Mutational analysis of a nanobody designed against a Streptomyces acyl carrier protein

Target, the acyl carrier protein: MGGRTYMEREEVLGRLQQLCATVLSVPEAAVVPQARLAADLGADSLDFVELEVAVQDTFGVAVDGDERWRKASTVAEVADLLAESEASVGAADVVG

Starting nanobody (VHH): EVQLVESGGGLVQAGGSLRLSCVASGITVSETLLAWYRQPPGNERDWVATILDDYTNYADSVKGRFTVSRDNAKNTLYLQMNSLEPEDTATYYCWDVANKIWGQGTLVTVSS

Predicted starting complex, target first:
């Protein structure tokens, strides 16, 4: 297991919290897992676009055109999607 | 319009307690991500605590001494501060995260 590149769910959440804080201009301490990106953290359409770019750059996943990312409402839900995407990266697309 | 009005500050001796209040209008406290911050004299504002629904989180420096709570009927956020120390001296603010609205602040002075 020493060569594994996947991140633990808790590490994914922590890095996502940092990204949200930067993009949304809120303190990281306010980015609680249950916070809704729009209703609680004030994200608008531009913020969601910026988050998608930051997420792709940070986690190495392609989120462009993936409606699941835009439908996720809380920080925790986005973290779950990112952890799922990292775990399934690779042969799944090649098989399809 | 969202307004936040803090009160309850004052002079207290070290080891003492105070409860701060933040009365909100234009939002519903029980449905809003709210935070307490403090600004020590001559310094930047520091995060103290955050509350959303049942979730609370505290800065390490205040854990075990400070407790955030709400009274939904009064639309009021509270900060109970126990075992106060001189380094807790600051102006305390409540903050509406989504709307980026600060209250006017309430001064707490802890004397040794």
């Amino acid at each position: 297991m020493g060569g594994r590149t996947y991140m633990e769910r808790e590490e994914v959440l922590g890095r996502l919290q940092q990204l949200c804080a930067t993009v949304l201009s809120v303190p990281e301490a306010a980015v609680v897992p249950q916070a809704r990106l729009a209703a609680d953290l004030g994200a608008d359409s531009l913020d969601f676009v910026e988050l998608e770019v930051a997420v792709q750059d940070t986690f190495g996943v392609a989120v462009d055109g993936d409606e699941r990312w835009r439908k996720a409402s809380t920080v925790a839900e986005v973290a779950d999607l990112l952890a799922e995407s990292e775990a399934s990266v690779g042969a799944a697309d090649v098989v399809g | 319009e969202v307004q936040l009005v803090e009160s309850g500050g004052g002079l207290v001796q070290a080891g003492g307690s105070l409860r701060l209040s933040c009365v909100a209008s234009g939002i519903t406290v029980s449905e809003t991500l709210l935070a307490w911050y403090r600004q020590p004299p001559g310094n930047e504002r520091d995060w103290v605590a955050t509350i959303l629904d049942d979730y609370t989180n505290y800065a390490d420096s205040v854990k075990g001494r400070f407790t955030v709570s709400r009274d939904n009927a009064k639309n009021t956020l509270y900060l109970q501060m126990n075992s106060l120390e001189p380094e807790d001296t600051a102006t305390y603010y409540c903050w509406d995260v989504a709307n980026k609205i600060w209250g006017q602040g309430t001064l707490v002075t802890v004397s040794s």

The target site combined helical residues, including Ala29, Ala30, Asp40 and Leu41, with loop residues Val26, Pro27, Val32, Gln34 and Ala35. It was largely nonpolar, with Gln34 and the acidic Asp40 as polar features. The binder, numbered sequentially, met it with all three complementarity-determining regions (CDRs) and framework residues Tyr37 and Trp47. Binding was never measured; all structures and outcomes here are computed predictions. Each variant was made from the best design so far, the baseline, and compared with it.

Leu52→Ile altered a CDR2 residue that lay against target Val32, Gln34, Ala35 and Asp40. The predicted effect on binding was strongly unfavorable. No reliable binding pose emerged. Isoleucine branches closer to the backbone than leucine and may have been unable to cover the same patch in this loop.

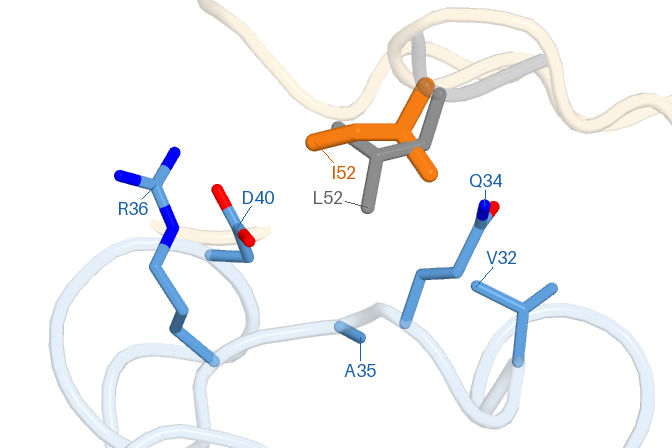
Leu52→Ile near target Val32, Gln34, Ala35 and Asp40, with the old side chain gray, the new one orange and target residues blue. In every panel, a dashed line is a polar contact in that particular model; the description keeps to bonds found in a majority of the models.

Asp53→Phe changed the next CDR2 residue, which had no consistent contact with the target. The variant's modelled hold was looser than the baseline's. The phenylalanine found no stable partner either, so the contacts did not explain the loss.

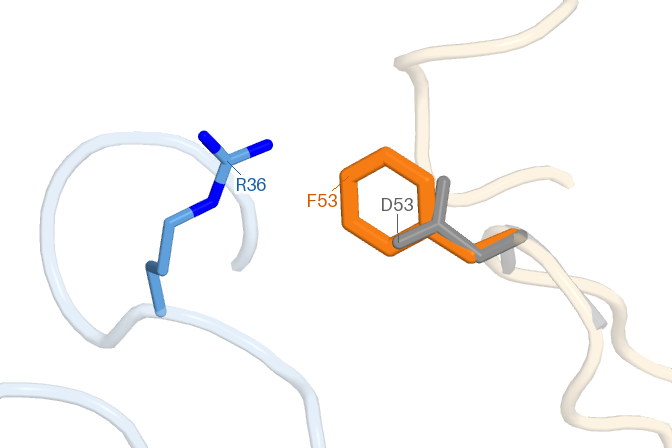
Asp53→Phe, shown with target Arg36.

Leu33→His replaced a CDR1 side chain that rested on target Asp40. Predicted affinity was about the same. Histidine packed against target Ala30 and Asp40 and hydrogen-bonded to the Asp40 backbone. However, binder Leu52 lost contact with target Val32, and binder Ala98 lost its backbone hydrogen bond to Asp40. These changes may have cancelled out, and the baseline was retained.

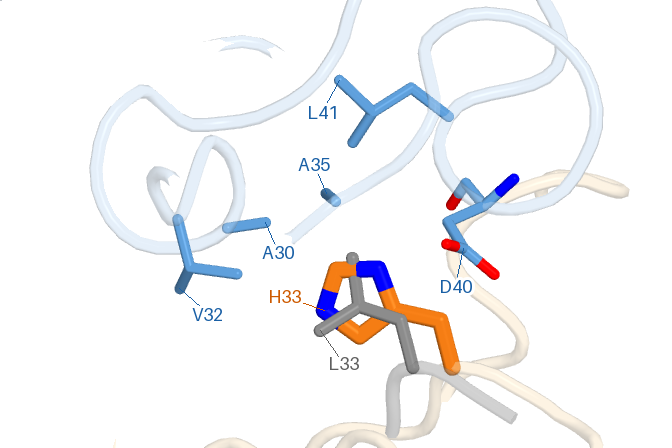
Leu33→His near target Ala30, Asp40 and Leu41.

Leu33→Arg/Tyr55→Leu/Val97→Ser/Ala98→Arg spanned all three CDRs. Leu33 and Ala98 had contacted target Asp40, Tyr55 had touched Val32, and Val97 had packed against Val26 and Leu41. The computed effect on binding was very unfavorable. The binder could not be placed with confidence, and no single mutation could be held responsible.

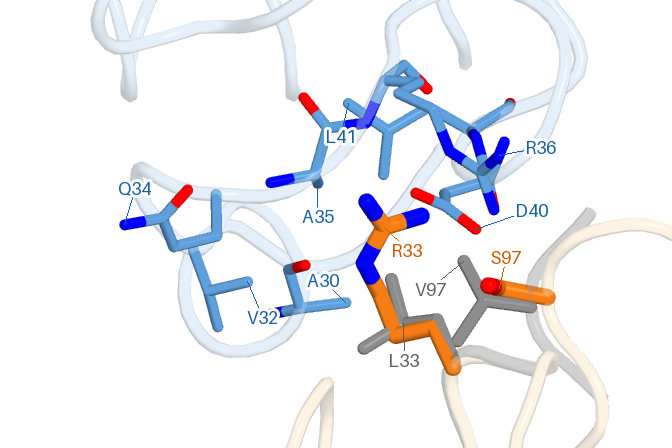
Leu33→Arg and Val97→Ser, overlaid on the earlier design's pose, with target Ala30, Asp40 and Leu41.

Tyr55→Ser removed a CDR2 aromatic ring that leaned on target Val32. This variant was predicted to hold the target more firmly. Serine formed a hydrogen bond to target Gln34, suggesting that a small hydroxyl side chain suited this polar spot better than a bulky ring. The variant became the baseline, in which binder Leu33 and Thr50 also touched target Ala30.

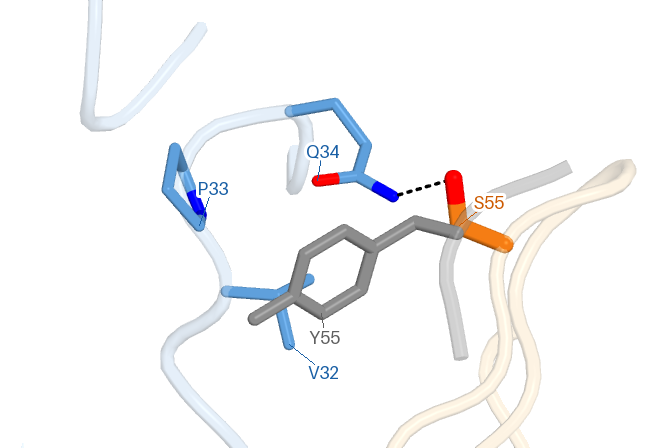
Tyr55→Ser beside target Val32, Pro33 and Gln34.

Leu52→Arg put a positive charge in place of the leucine covering target Val32, Gln34, Ala35 and Asp40. Predicted affinity decreased sharply. The model found no dependable arrangement of the complex. Although arginine can pair with aspartate, its charged group probably fitted poorly against the nonpolar part of this patch.

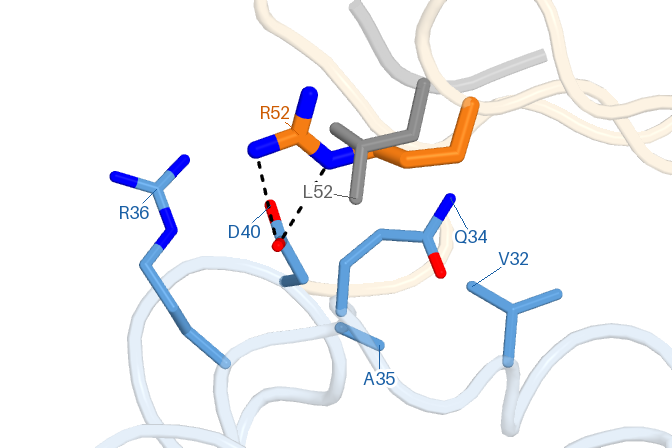
Leu52→Arg near target Val32, Gln34, Ala35 and Asp40.

Leu33→Trp enlarged the CDR1 residue that sat against target Ala30 and Asp40. Its modelled effect on binding was highly unfavorable. The binder's position became uncertain, plausibly because the double ring was too large for a space that had accepted leucine and histidine.

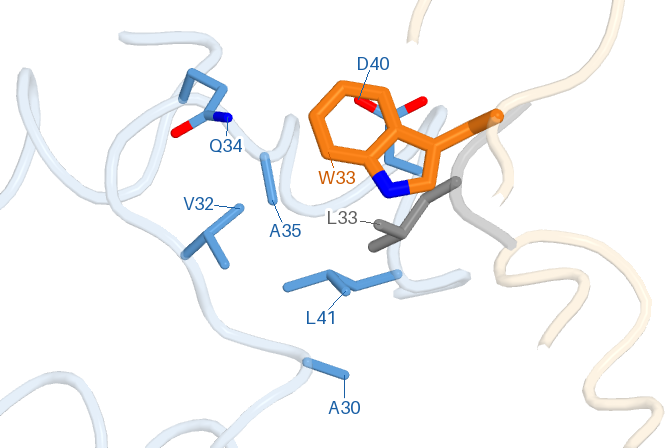
Leu33→Trp with target Ala30, Val32, Asp40 and Leu41.

Leu33→Ile/Thr50→Ala/Leu52→Phe/Ala98→Asn changed the binder residues covering target Ala30 (Leu33 and Thr50), Asp40 (Leu33, Leu52 and Ala98) and Val32, Gln34 and Ala35 (Leu52). The predicted hold was much looser than the baseline's. No credible pose was obtained, leaving the individual contributions unresolved.

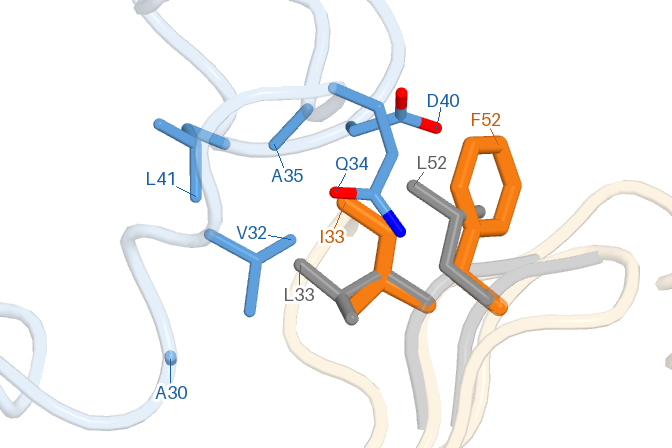
Leu33→Ile and Leu52→Phe, superimposed on the earlier design's pose, with target Ala30, Val32 and Asp40.

Leu33→Ile alone changed the shape, but not the size, of the side chain touching target Ala30 and Asp40. Computed affinity fell steeply. Isoleucine still met Asp40 but no longer reached Ala30. Branching next to the backbone apparently fitted poorly here, so hydrophobicity alone was not enough.

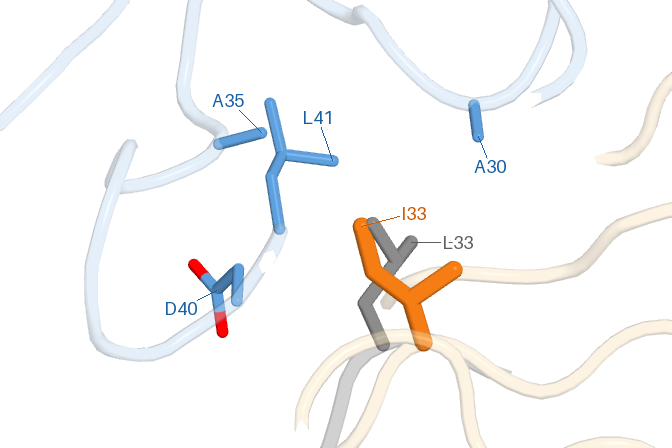
Leu33→Ile near target Ala30, Ala35 and Asp40.

Ala98→His replaced a small CDR3 residue that packed on target Asp40 and shared a backbone hydrogen bond with it. The predicted effect on binding was unfavorable. Histidine kept those interactions, added hydrogen bonds to the backbone of target Ala38 and Ala39, and packed against Ala39 and Gly42. The richer contacts did not account for the result; burying a larger polar group may have cost more than it returned.

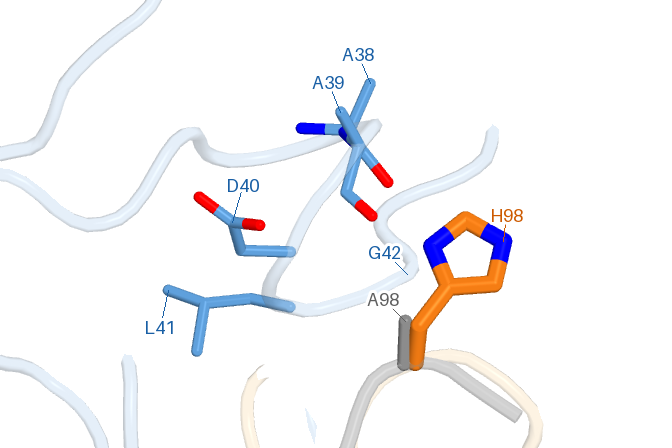
Ala98→His alongside target Ala38, Ala39, Asp40 and Gly42.

Leu52→Tyr introduced an aromatic ring where leucine met target Val32, Gln34, Ala35 and Asp40. The modelled hold was neither firmer nor looser. Tyrosine preserved the packing on Val32, Gln34 and Asp40, gave up Ala35 and hydrogen-bonded to Asp40. This appeared to be an even trade, and the baseline kept leucine.

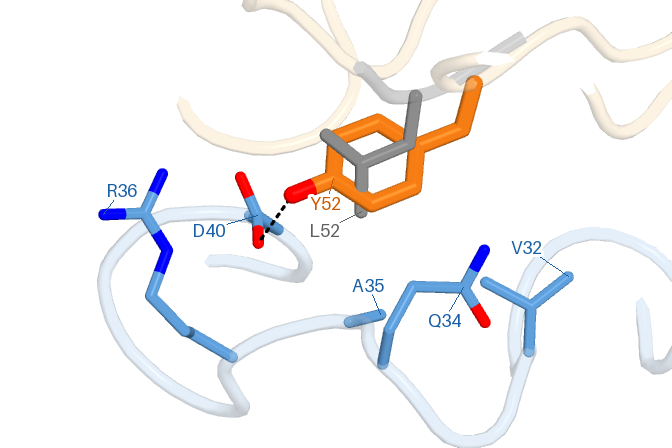
Leu52→Tyr with target Val32, Gln34, Ala35 and Asp40.

Trp95→Pro removed the large ring at the base of CDR3 that packed against target Pro27. Predicted affinity decreased greatly. Proline made no lasting contact with the target. The loss probably reflected the missing nonpolar surface, and proline may also have distorted the strand leading into the loop.

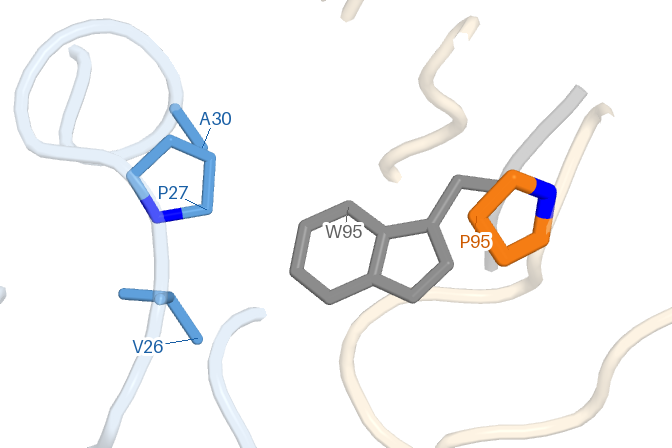
Trp95→Pro near target Val26, Pro27 and Ala30.

Leu33→Trp/Ser55→Thr/Val97→Ala/Ala98→Ser altered the binder's contacts with target Ala30 and Asp40 (Leu33), Gln34 (Ser55), Val26 and Leu41 (Val97), and Asp40 (Ala98). The computed effect on binding was strongly unfavorable. The complex had no well-defined pose. Leu33→Trp had done the same alone and may have been sufficient here.

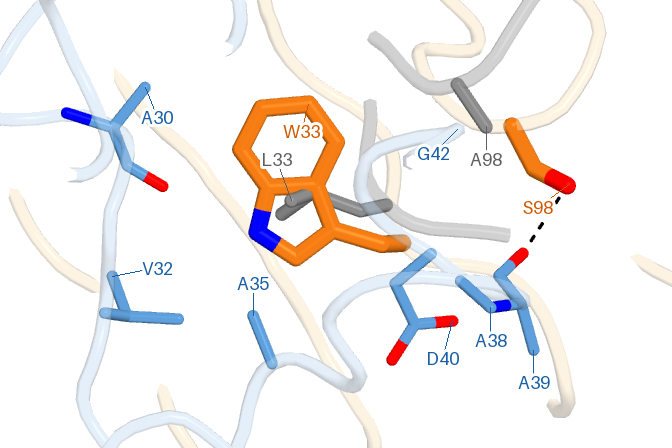
Leu33→Trp and Ala98→Ser with target Ala30, Ala39 and Asp40.

Leu33→Glu placed an acid at the position packed against target Ala30 and Asp40. The variant's predicted hold was far looser. No trustworthy pose remained, consistent with repulsion between the new carboxylate and that of Asp40.

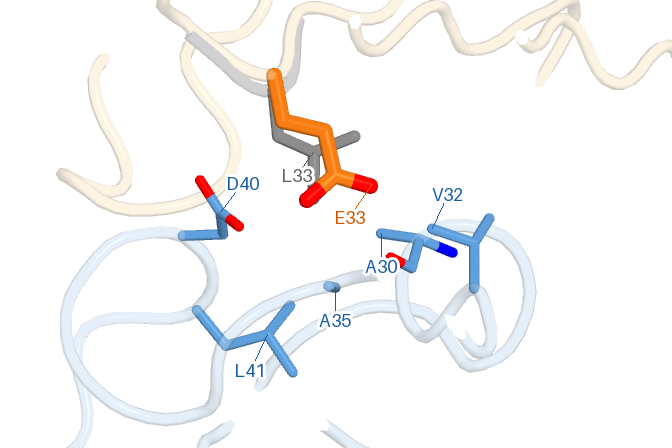
Leu33→Glu, laid over the earlier design's pose, near target Ala30, Asp40 and Leu41.

Lys100→Met removed the charge from a CDR3 residue that only grazed target Leu24, Val26 and Leu41. Modelled affinity dropped substantially. The binder no longer docked convincingly, which such light contacts did not explain. The lysine's charge may have complemented this acidic target, or its amine may have served as a hydrogen-bond donor.

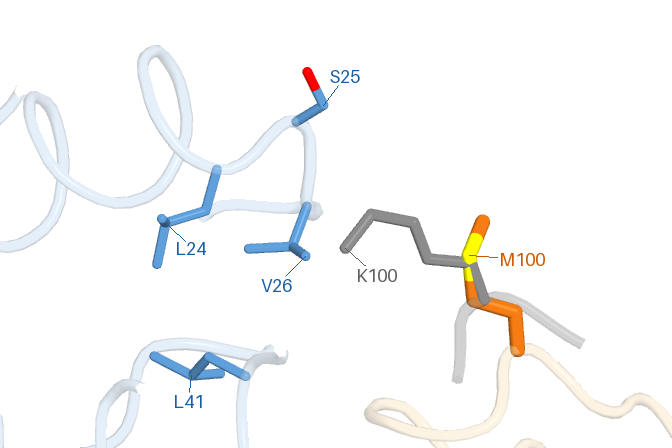
Lys100→Met beside target Leu24, Val26 and Leu41.

Leu33→His was revisited, now with Ser55 present, replacing the leucine on target Ala30 and Asp40. The predicted effect on binding was favorable. Histidine kept both contacts and hydrogen-bonded to the Asp40 backbone. Binder Ala98 again lost its backbone bond to Asp40, but binder Lys100 gained a hydrogen bond to the backbone of target Leu41. Since this mutation had been neutral alongside Tyr55, its value seemed to depend on the neighboring loop. The variant, carrying His33 and Ser55, became the baseline.

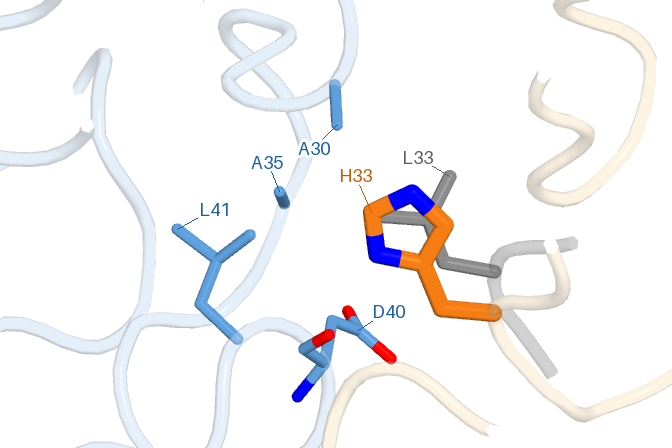
Leu33→His with target Ala30, Ala35, Asp40 and Leu41.

Thr50→Tyr/Leu52→Gln/Ser55→Thr/Ala98→Arg mainly remodelled CDR2. Thr50 had touched target Ala30, Leu52 had covered Ala35 and Asp40, Ser55 now only brushed Val32 and Gln34, and Ala98 had rested on Asp40. The computed hold was much looser. The model could not settle on a pose. Added bulk and polarity against a mostly nonpolar surface were possible causes, but the mutations could not be separated.

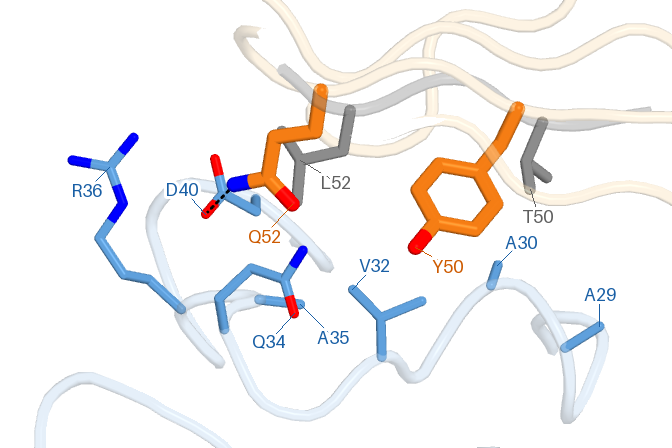
Thr50→Tyr and Leu52→Gln near target Ala29, Ala30, Ala35 and Asp40.

Leu52→Ile/Asp53→Phe/Val97→Ile/Ala98→Pro paired changes in CDR2 and CDR3. Leu52 had packed on target Ala35 and Asp40, Asp53 had lightly touched Gln34, Val97 had met Val26 and Leu41, and Ala98 had contacted Asp40. Predicted affinity increased, and the variant became the baseline.

Ile52 now lay against target Ala30 and Val32, while Phe53 covered Val32, Gln34, Ala35 and Asp40, the patch originally held by Leu52. Ile97 retained only Leu41, and Pro98 stayed on Asp40. Binder His33 left Ala30 and exchanged its bond to the Asp40 backbone for one to the side chain. Leu52→Ile and Asp53→Phe had each lowered predicted binding in the starting design, so they may have worked as a pair, although the CDR3 mutations or the earlier substitutions could also have been responsible.

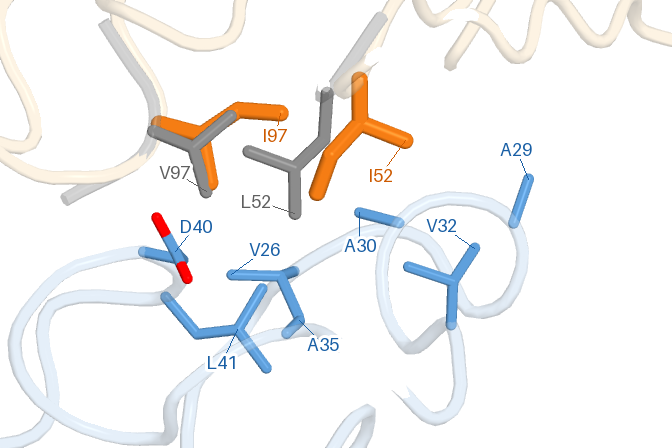
Leu52→Ile and Val97→Ile with target Val26, Ala30, Val32 and Leu41.

Ile52→Pro changed the CDR2 residue now packed against target Ala30 and Val32. The modelled effect on binding was markedly unfavorable. Proline kept only Val32, and binder His33 lost its hydrogen bond to target Asp40. New packing of binder Tyr37 on target Pro27 and of binder Ile97 on target Val26 did not compensate. The short, rigid proline may have reshaped CDR2 and shifted the interface.

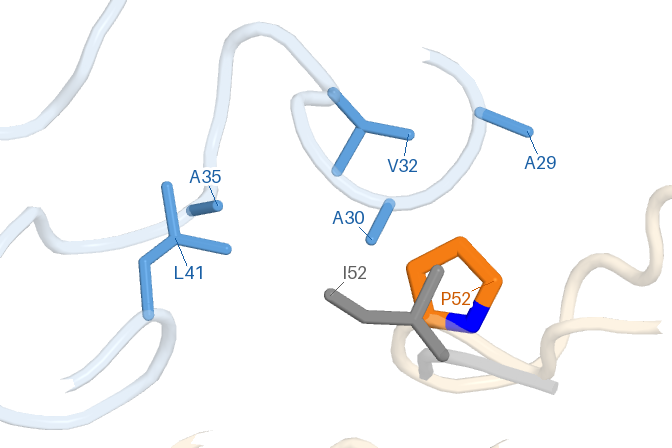
Ile52→Pro near target Ala29, Ala30 and Val32.

The best design overall carried Leu33→His/Leu52→Ile/Asp53→Phe/Tyr55→Ser/Val97→Ile/Ala98→Pro. It had a confidently modelled interface and was predicted to bind far better than the starting nanobody.

Final sequence: EVQLVESGGGLVQAGGSLRLSCVASGITVSETHLAWYRQPPGNERDWVATIIFDSTNYADSVKGRFTVSRDNAKNTLYLQMNSLEPEDTATYYCWDIPNKIWGQGTLVTVSS

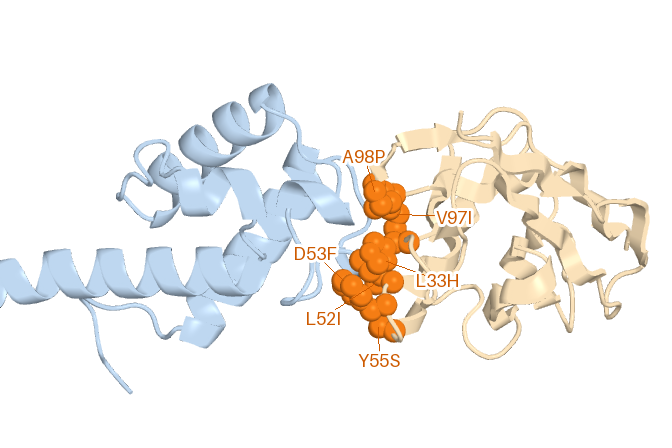
The final complex, with the target pale blue, the binder pale orange and side chains that differ from the start shown as orange spheres.

Taken together, the predictions favored nonpolar coverage of this site, supported by well-placed hydrogen bonds. Target Asp40 was central, bonded by binder His33 and flanked by Phe53 and Pro98. Binder Ile52 and Phe53 together covered the stretch from target Ala30 to Ala35, with binder Thr50 on Ala30, Asn57 on Ala29, and framework Trp47 on Pro27 and Ala29. In CDR3, the predictions favored the large ring of Trp95 on target Val26, an aliphatic residue at 97 against target Leu41, a compact residue at 98, and Lys100 bonding to the Leu41 backbone. Serine was preferred to tyrosine at binder position 55, although it made no steady contact in the final model.

The predictions disfavored acidic, very bulky or β-branched residues at binder position 33, arginine or proline at 52, proline at 95, histidine at 98 and methionine at 100. They also disfavored Ile52 or Phe53 introduced singly into the starting design, and supported these residues only in the combination in which they were carried forward.